# Substitutions in a minibinder against a DUF2383 domain-containing protein

Target sequence: MSSTLTKEMKDMKDCIDACNSLLRGELSAIETYSMAIHTYVGEPEALALEKIRSEHIESANLLRQNVKAMGGEPDHNSGAWGTFAKTVQSTANMLGERTAINVLLQGEEHGRNSYNAALENDDVMPECKELISSILLPRILRHIAVLETLGVPAN

Starting binder: SPRLTPAQRERVAAAASRLADMLEDFAENGPGDDYGDASEEARRKQFEFNLNLYLQLVRALERQ

All structures and binding effects were predicted computationally, and none was measured.

## Round 1: L19F, Y35W and A60P

With L19F, Y35W and A60P, the binder was predicted to bind far more weakly than the starting design, which remained the baseline. Binder L19 had rested against target F84, T87 and V88, and binder Y35 against target W81. The variant could not be placed reliably. Crowding by larger rings or disruption of helix 2 by proline could have been responsible.

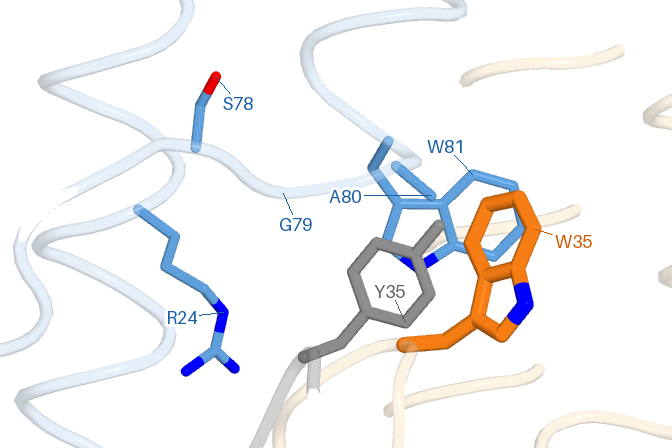
Y35W overlaid on the earlier pose near target R24 and W81, with the old side chain gray, the new one orange and target residues blue. Throughout, dashed lines are the polar contacts of just the one model drawn; the text counts only contacts that most of the models share.

## Round 2: R11G and L23I

R11G with L23I was computed to be strongly unfavorable and was dropped. In binder helix 1, R11 had contacted target M94 and L23 target F84. No dependable pose emerged, perhaps because glycine and β-branched isoleucine both suit helices less well than the residues they replaced.

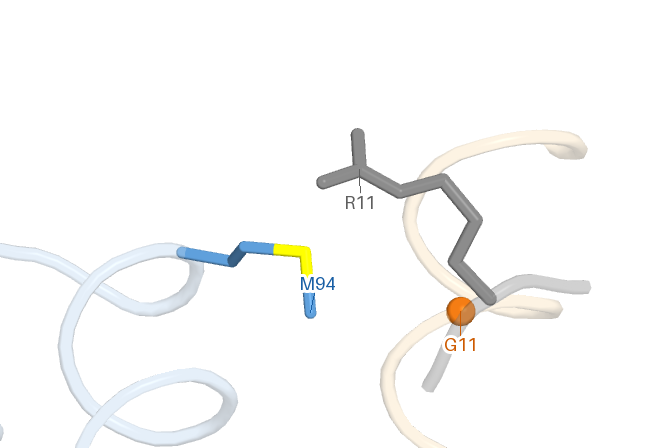
R11G overlaid on the earlier pose beside target M94.

## Round 3: L19Q and K45A

The predicted effect of L19Q with K45A was sharply negative, so the baseline stood. Binder K45 had only grazed target H110, whereas L19 lay on the largely nonpolar patch around target F84 and V88. A polar amide there seemed the likelier cause, although the variant's placement was uncertain.

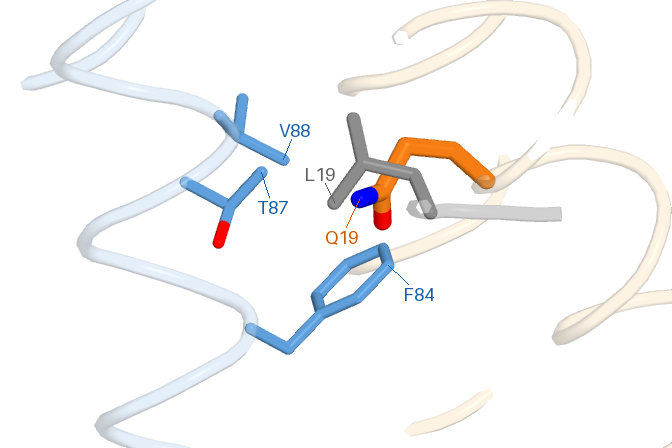
L19Q with target F84, T87 and V88.

## Round 4: N50I

On its own, N50I was predicted to be very harmful and was discarded. The helix 2 asparagine had sat against target W81 and F84, and isoleucine yielded no trustworthy complex. Hydrophobicity alone apparently did not satisfy these rings, possibly because the branched shape fitted poorly.

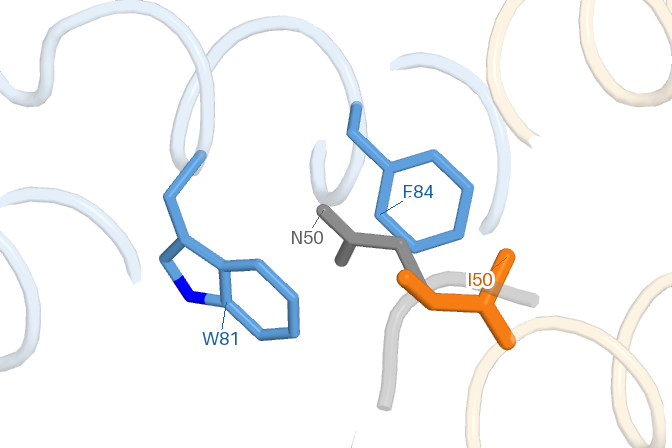
N50I beside target W81 and F84.

## Round 5: M22L, F49A and N52E

Much weaker binding was predicted for M22L, F49A and N52E together, and none was kept. Binder M22 had touched target F84, F49 had covered target Q106, G107 and H110, and N52 had been peripheral. Losing the ring plausibly cost packing, but no reliable pose was available to confirm this.

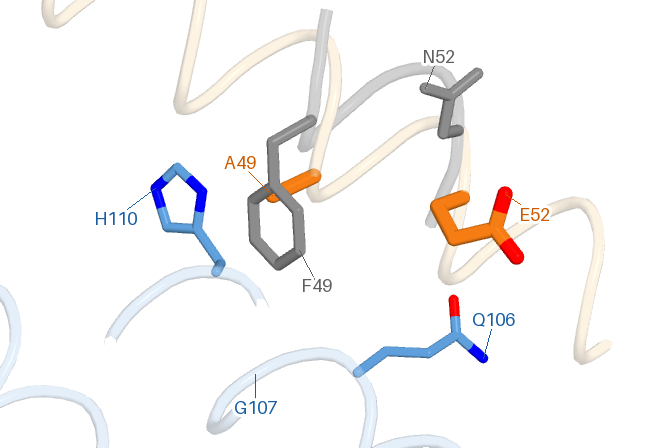
F49A and N52E overlaid on the earlier pose near target Q106, G107 and H110.

## Round 6: L53Y and L61T

Pairing L53Y with L61T was computed to be highly unfavorable, leaving the baseline unchanged. On binder helix 2, L53 had met target V88 and Q106, and L61 target L95. The variant's pose was unresolved; tyrosine may have been too bulky, or threonine too short and polar.

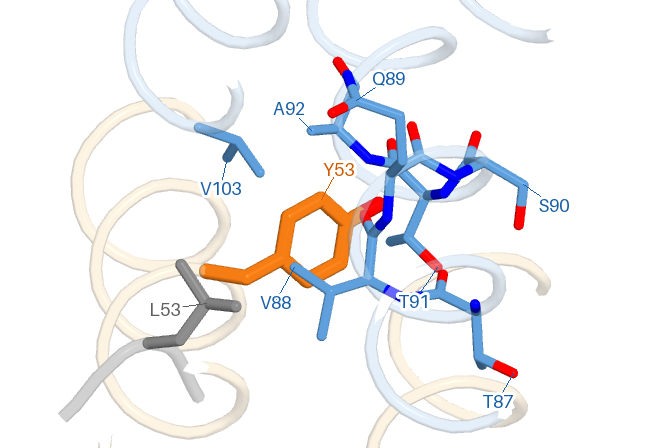
L53Y overlaid on the earlier pose near target V88, T91 and V103.

## Round 7: F49H and N50Y

The binder carrying F49H and N50Y was predicted to bind more tightly and became the baseline. Histidine kept target Q106 and H110 but lost G107, while tyrosine lay against target W81 and F84, where an aromatic partner may pack better than asparagine or isoleucine. Elsewhere, binder D33 gained a hydrogen bond to the backbone of target A80, and binder Q46 lost its bond to target H110. Neither substitution could be credited separately.

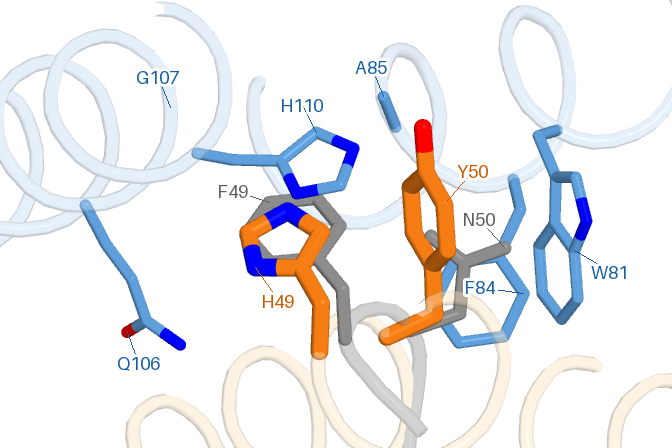
F49H and N50Y with target W81, F84, Q106 and H110.

## Round 8: R11Q, F26P and D34S

R11Q, F26P and D34S had a large negative predicted effect and were rejected. Binder position 11 let go of target M94, and position 26 of target A80 and W81. The pose shifted, and loop position 34 exchanged a salt bridge with target R24 for contacts with target L22, S114 and N121. These apparently could not offset the packing lost along helix 1.

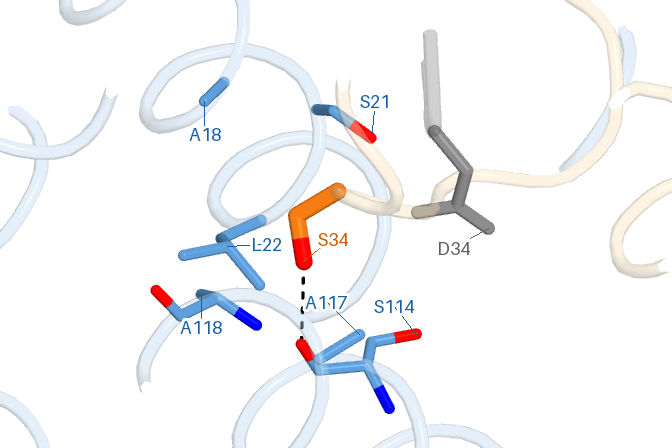
D34S near target L22 and S114, with the old binder overlaid on the new pose.

## Round 9: R11L and N52H

Combining R11L with N52H was predicted to be severely harmful, and the baseline held. Binder R11 had lain against target M94, while N52 only brushed target Q106. Leucine could in principle pack against methionine, so these contacts did not explain why no credible pose formed.

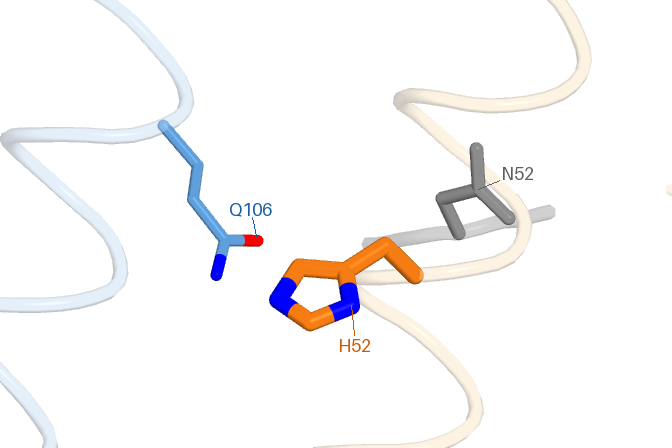
N52H beside target Q106.

## Round 10: R11I and Y54M

R11I with Y54M was computed to be very unfavorable and was set aside. Binder Y54 had scarcely reached target F84, though it may have supported the binder's fold, and the variant had no dependable placement. Every replacement of binder R11 fared badly, but always alongside other substitutions.

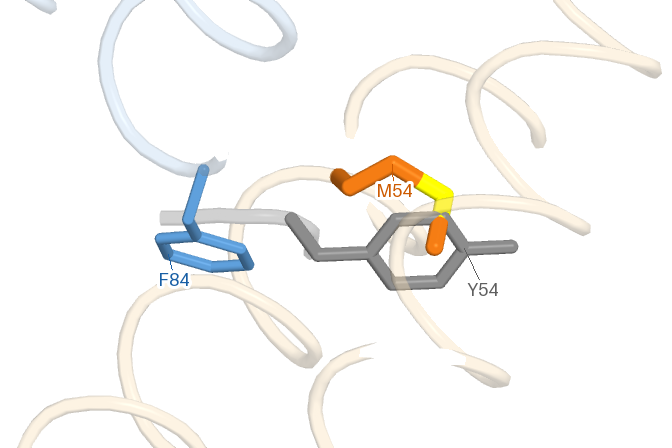
Y54M beside target F84.

## Round 11: A15S

A15S alone was predicted to be helpful and entered the baseline. The helix 1 alanine had hardly touched target T87 and T91, whereas serine packed against T91 and hydrogen-bonded to it. A small hydroxyl probably suited this polar spot amid nonpolar surface. Binder V12 also gained target L95, although binder D33 lost its contacts with target G79 and A80.

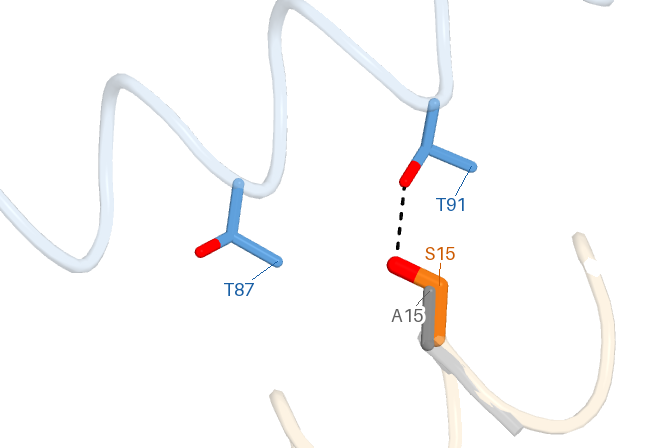
A15S with target T87 and T91.

## Round 12: D37N, Y50D and Q56I

The variant with D37N, Y50D and Q56I was predicted to bind much more weakly and was not retained. Binder N37 escaped a like-charge approach to target D14 and hydrogen-bonded to target D123. However, binder D50, despite bonding to target H110, put a charge against target W81 and F84, and position 56 lost its hydrogen bond to target Q106. Either cost might have outweighed the gains.

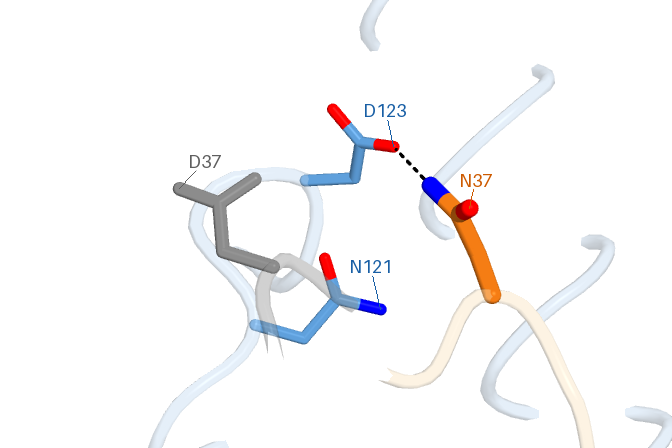
D37N near target N121 and D123, with the old binder overlaid on the new pose.

## Round 13: F47D and Y50F

For F47D with Y50F, the predicted effect was strongly negative, and both were dropped. Binder F50 still met target W81 and F84, but D47 largely gave up the old ring's contact with W81. This pointed to position 47, without excluding a role for the tyrosine hydroxyl.

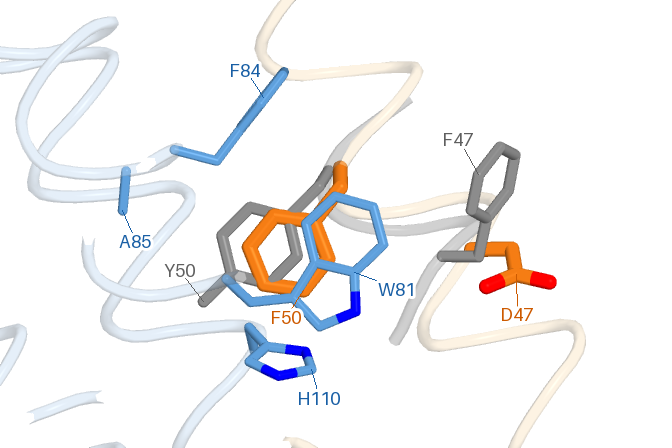
Y50F and F47D with target W81, F84, A85 and H110.

## Round 14: A38D and Q46K

A38D and Q46K were together computed to be favorable and were carried forward. Binder loop position 38, previously without a lasting contact, formed a salt bridge with target R24 and hydrogen bonds to target S21 and W81. Binder K46 stayed against W81 and bonded to S21, but approached the like charge of R24. The new polar network presumably outweighed that repulsion.

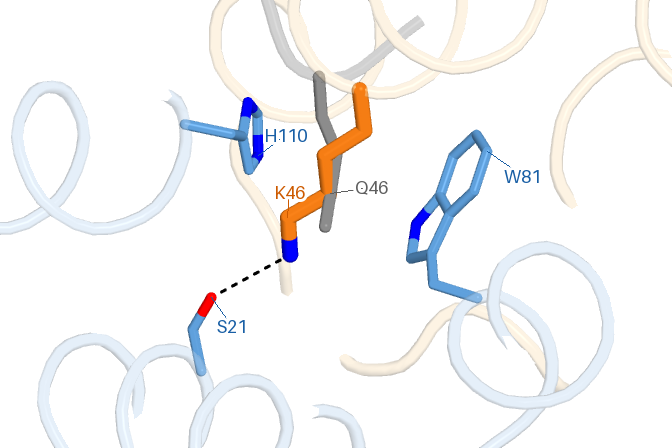
Q46K with target S21, W81 and H110.

## Round 15: R43N, L53I and A60E

Tighter binding was predicted for R43N, L53I and A60E, which all joined the baseline. Along binder helix 2, N43 turned a marginal contact with target W81 into packing and a hydrogen bond. I53 added target V103 to V88 and Q106, and E60 settled against target L95. Binder Q64 also bonded to the backbone of L95. The benefit may have been shared, since no substitution was isolated.

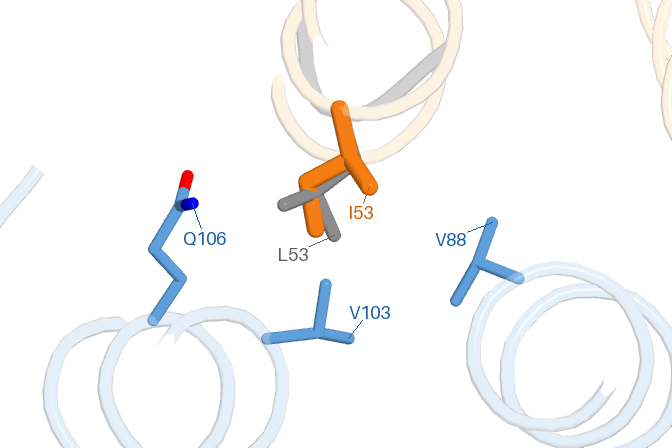
L53I with target V88, V103 and Q106.

## Round 16: K46Q

The reversion K46Q was predicted to be essentially neutral, so lysine stayed. Glutamine remained against target W81 and traded a hydrogen bond to target S21 for one to target H110. This equivalence suggested that A38D had supplied most of the gain in round 14.

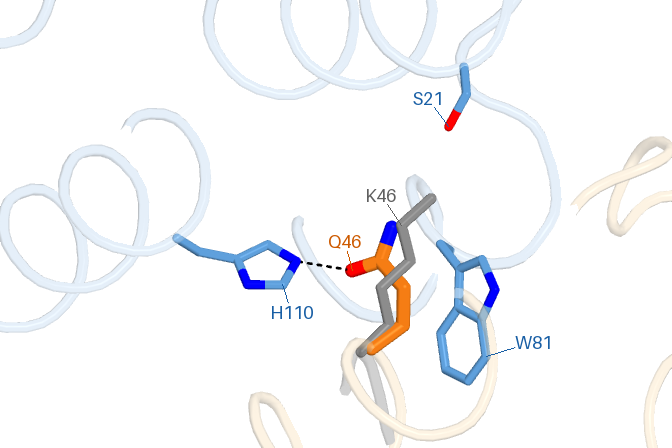
K46Q with target S21, W81 and H110.

## Round 17: L4I and L57A

L4I with L57A was predicted to be highly harmful and was discarded. Binder L4 had only skimmed target M94 and L95, whereas L57 had nestled among target V88, T91, A92 and L95. Emptying that hydrophobic site was the likelier reason that no reliable pose remained.

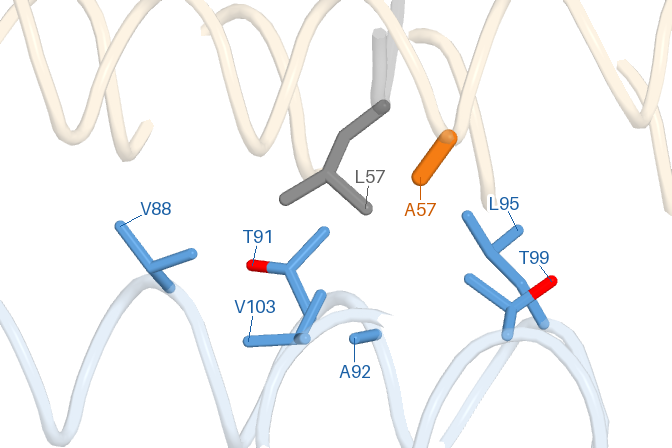
L57A with target V88, T91, A92 and L95.

## The resulting design and the target's preferences

The best design was the baseline from round 15, carrying A15S, A38D, R43N, Q46K, F49H, N50Y, L53I and A60E. It was predicted to bind far more tightly than the starting binder, through a confidently modelled interface.

Final binder: SPRLTPAQRERVAASASRLADMLEDFAENGPGDDYGDDSEEANRKKFEHYLNIYLQLVRELERQ

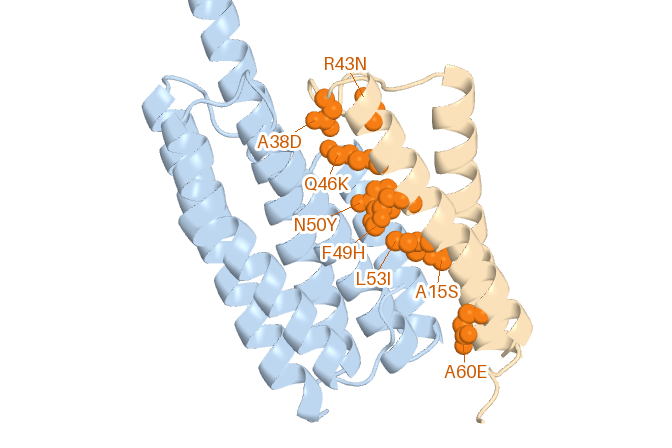
The final complex, with the target pale blue, the binder pale orange and side chains that differ from the start as orange spheres.

The predictions favored a nonpolar binder face along the target stretch from W81 to L95. Binder V12, L19, M22, L23, I53, L57 and L61 supplied aliphatic packing, while the rings of F26, Y35 and Y50 gathered around target W81.

Around this core, they favored matched polar groups: serine at binder position 15 for target T91, aspartate at 38 for target R24 and S21, and amides at 43 and 56 for target W81 and Q106, respectively. Binder position 49 kept a ring against target H110, and position 46 accepted lysine or glutamine.

The predictions disfavored isoleucine at binder position 50. Less certainly, because the substitutions came in combination, they argued against proline or glycine in the binder's helices, replacing R11, a polar residue at 19, acids at 47 or 50, a bulky ring at 53, and truncation at 49 or 57.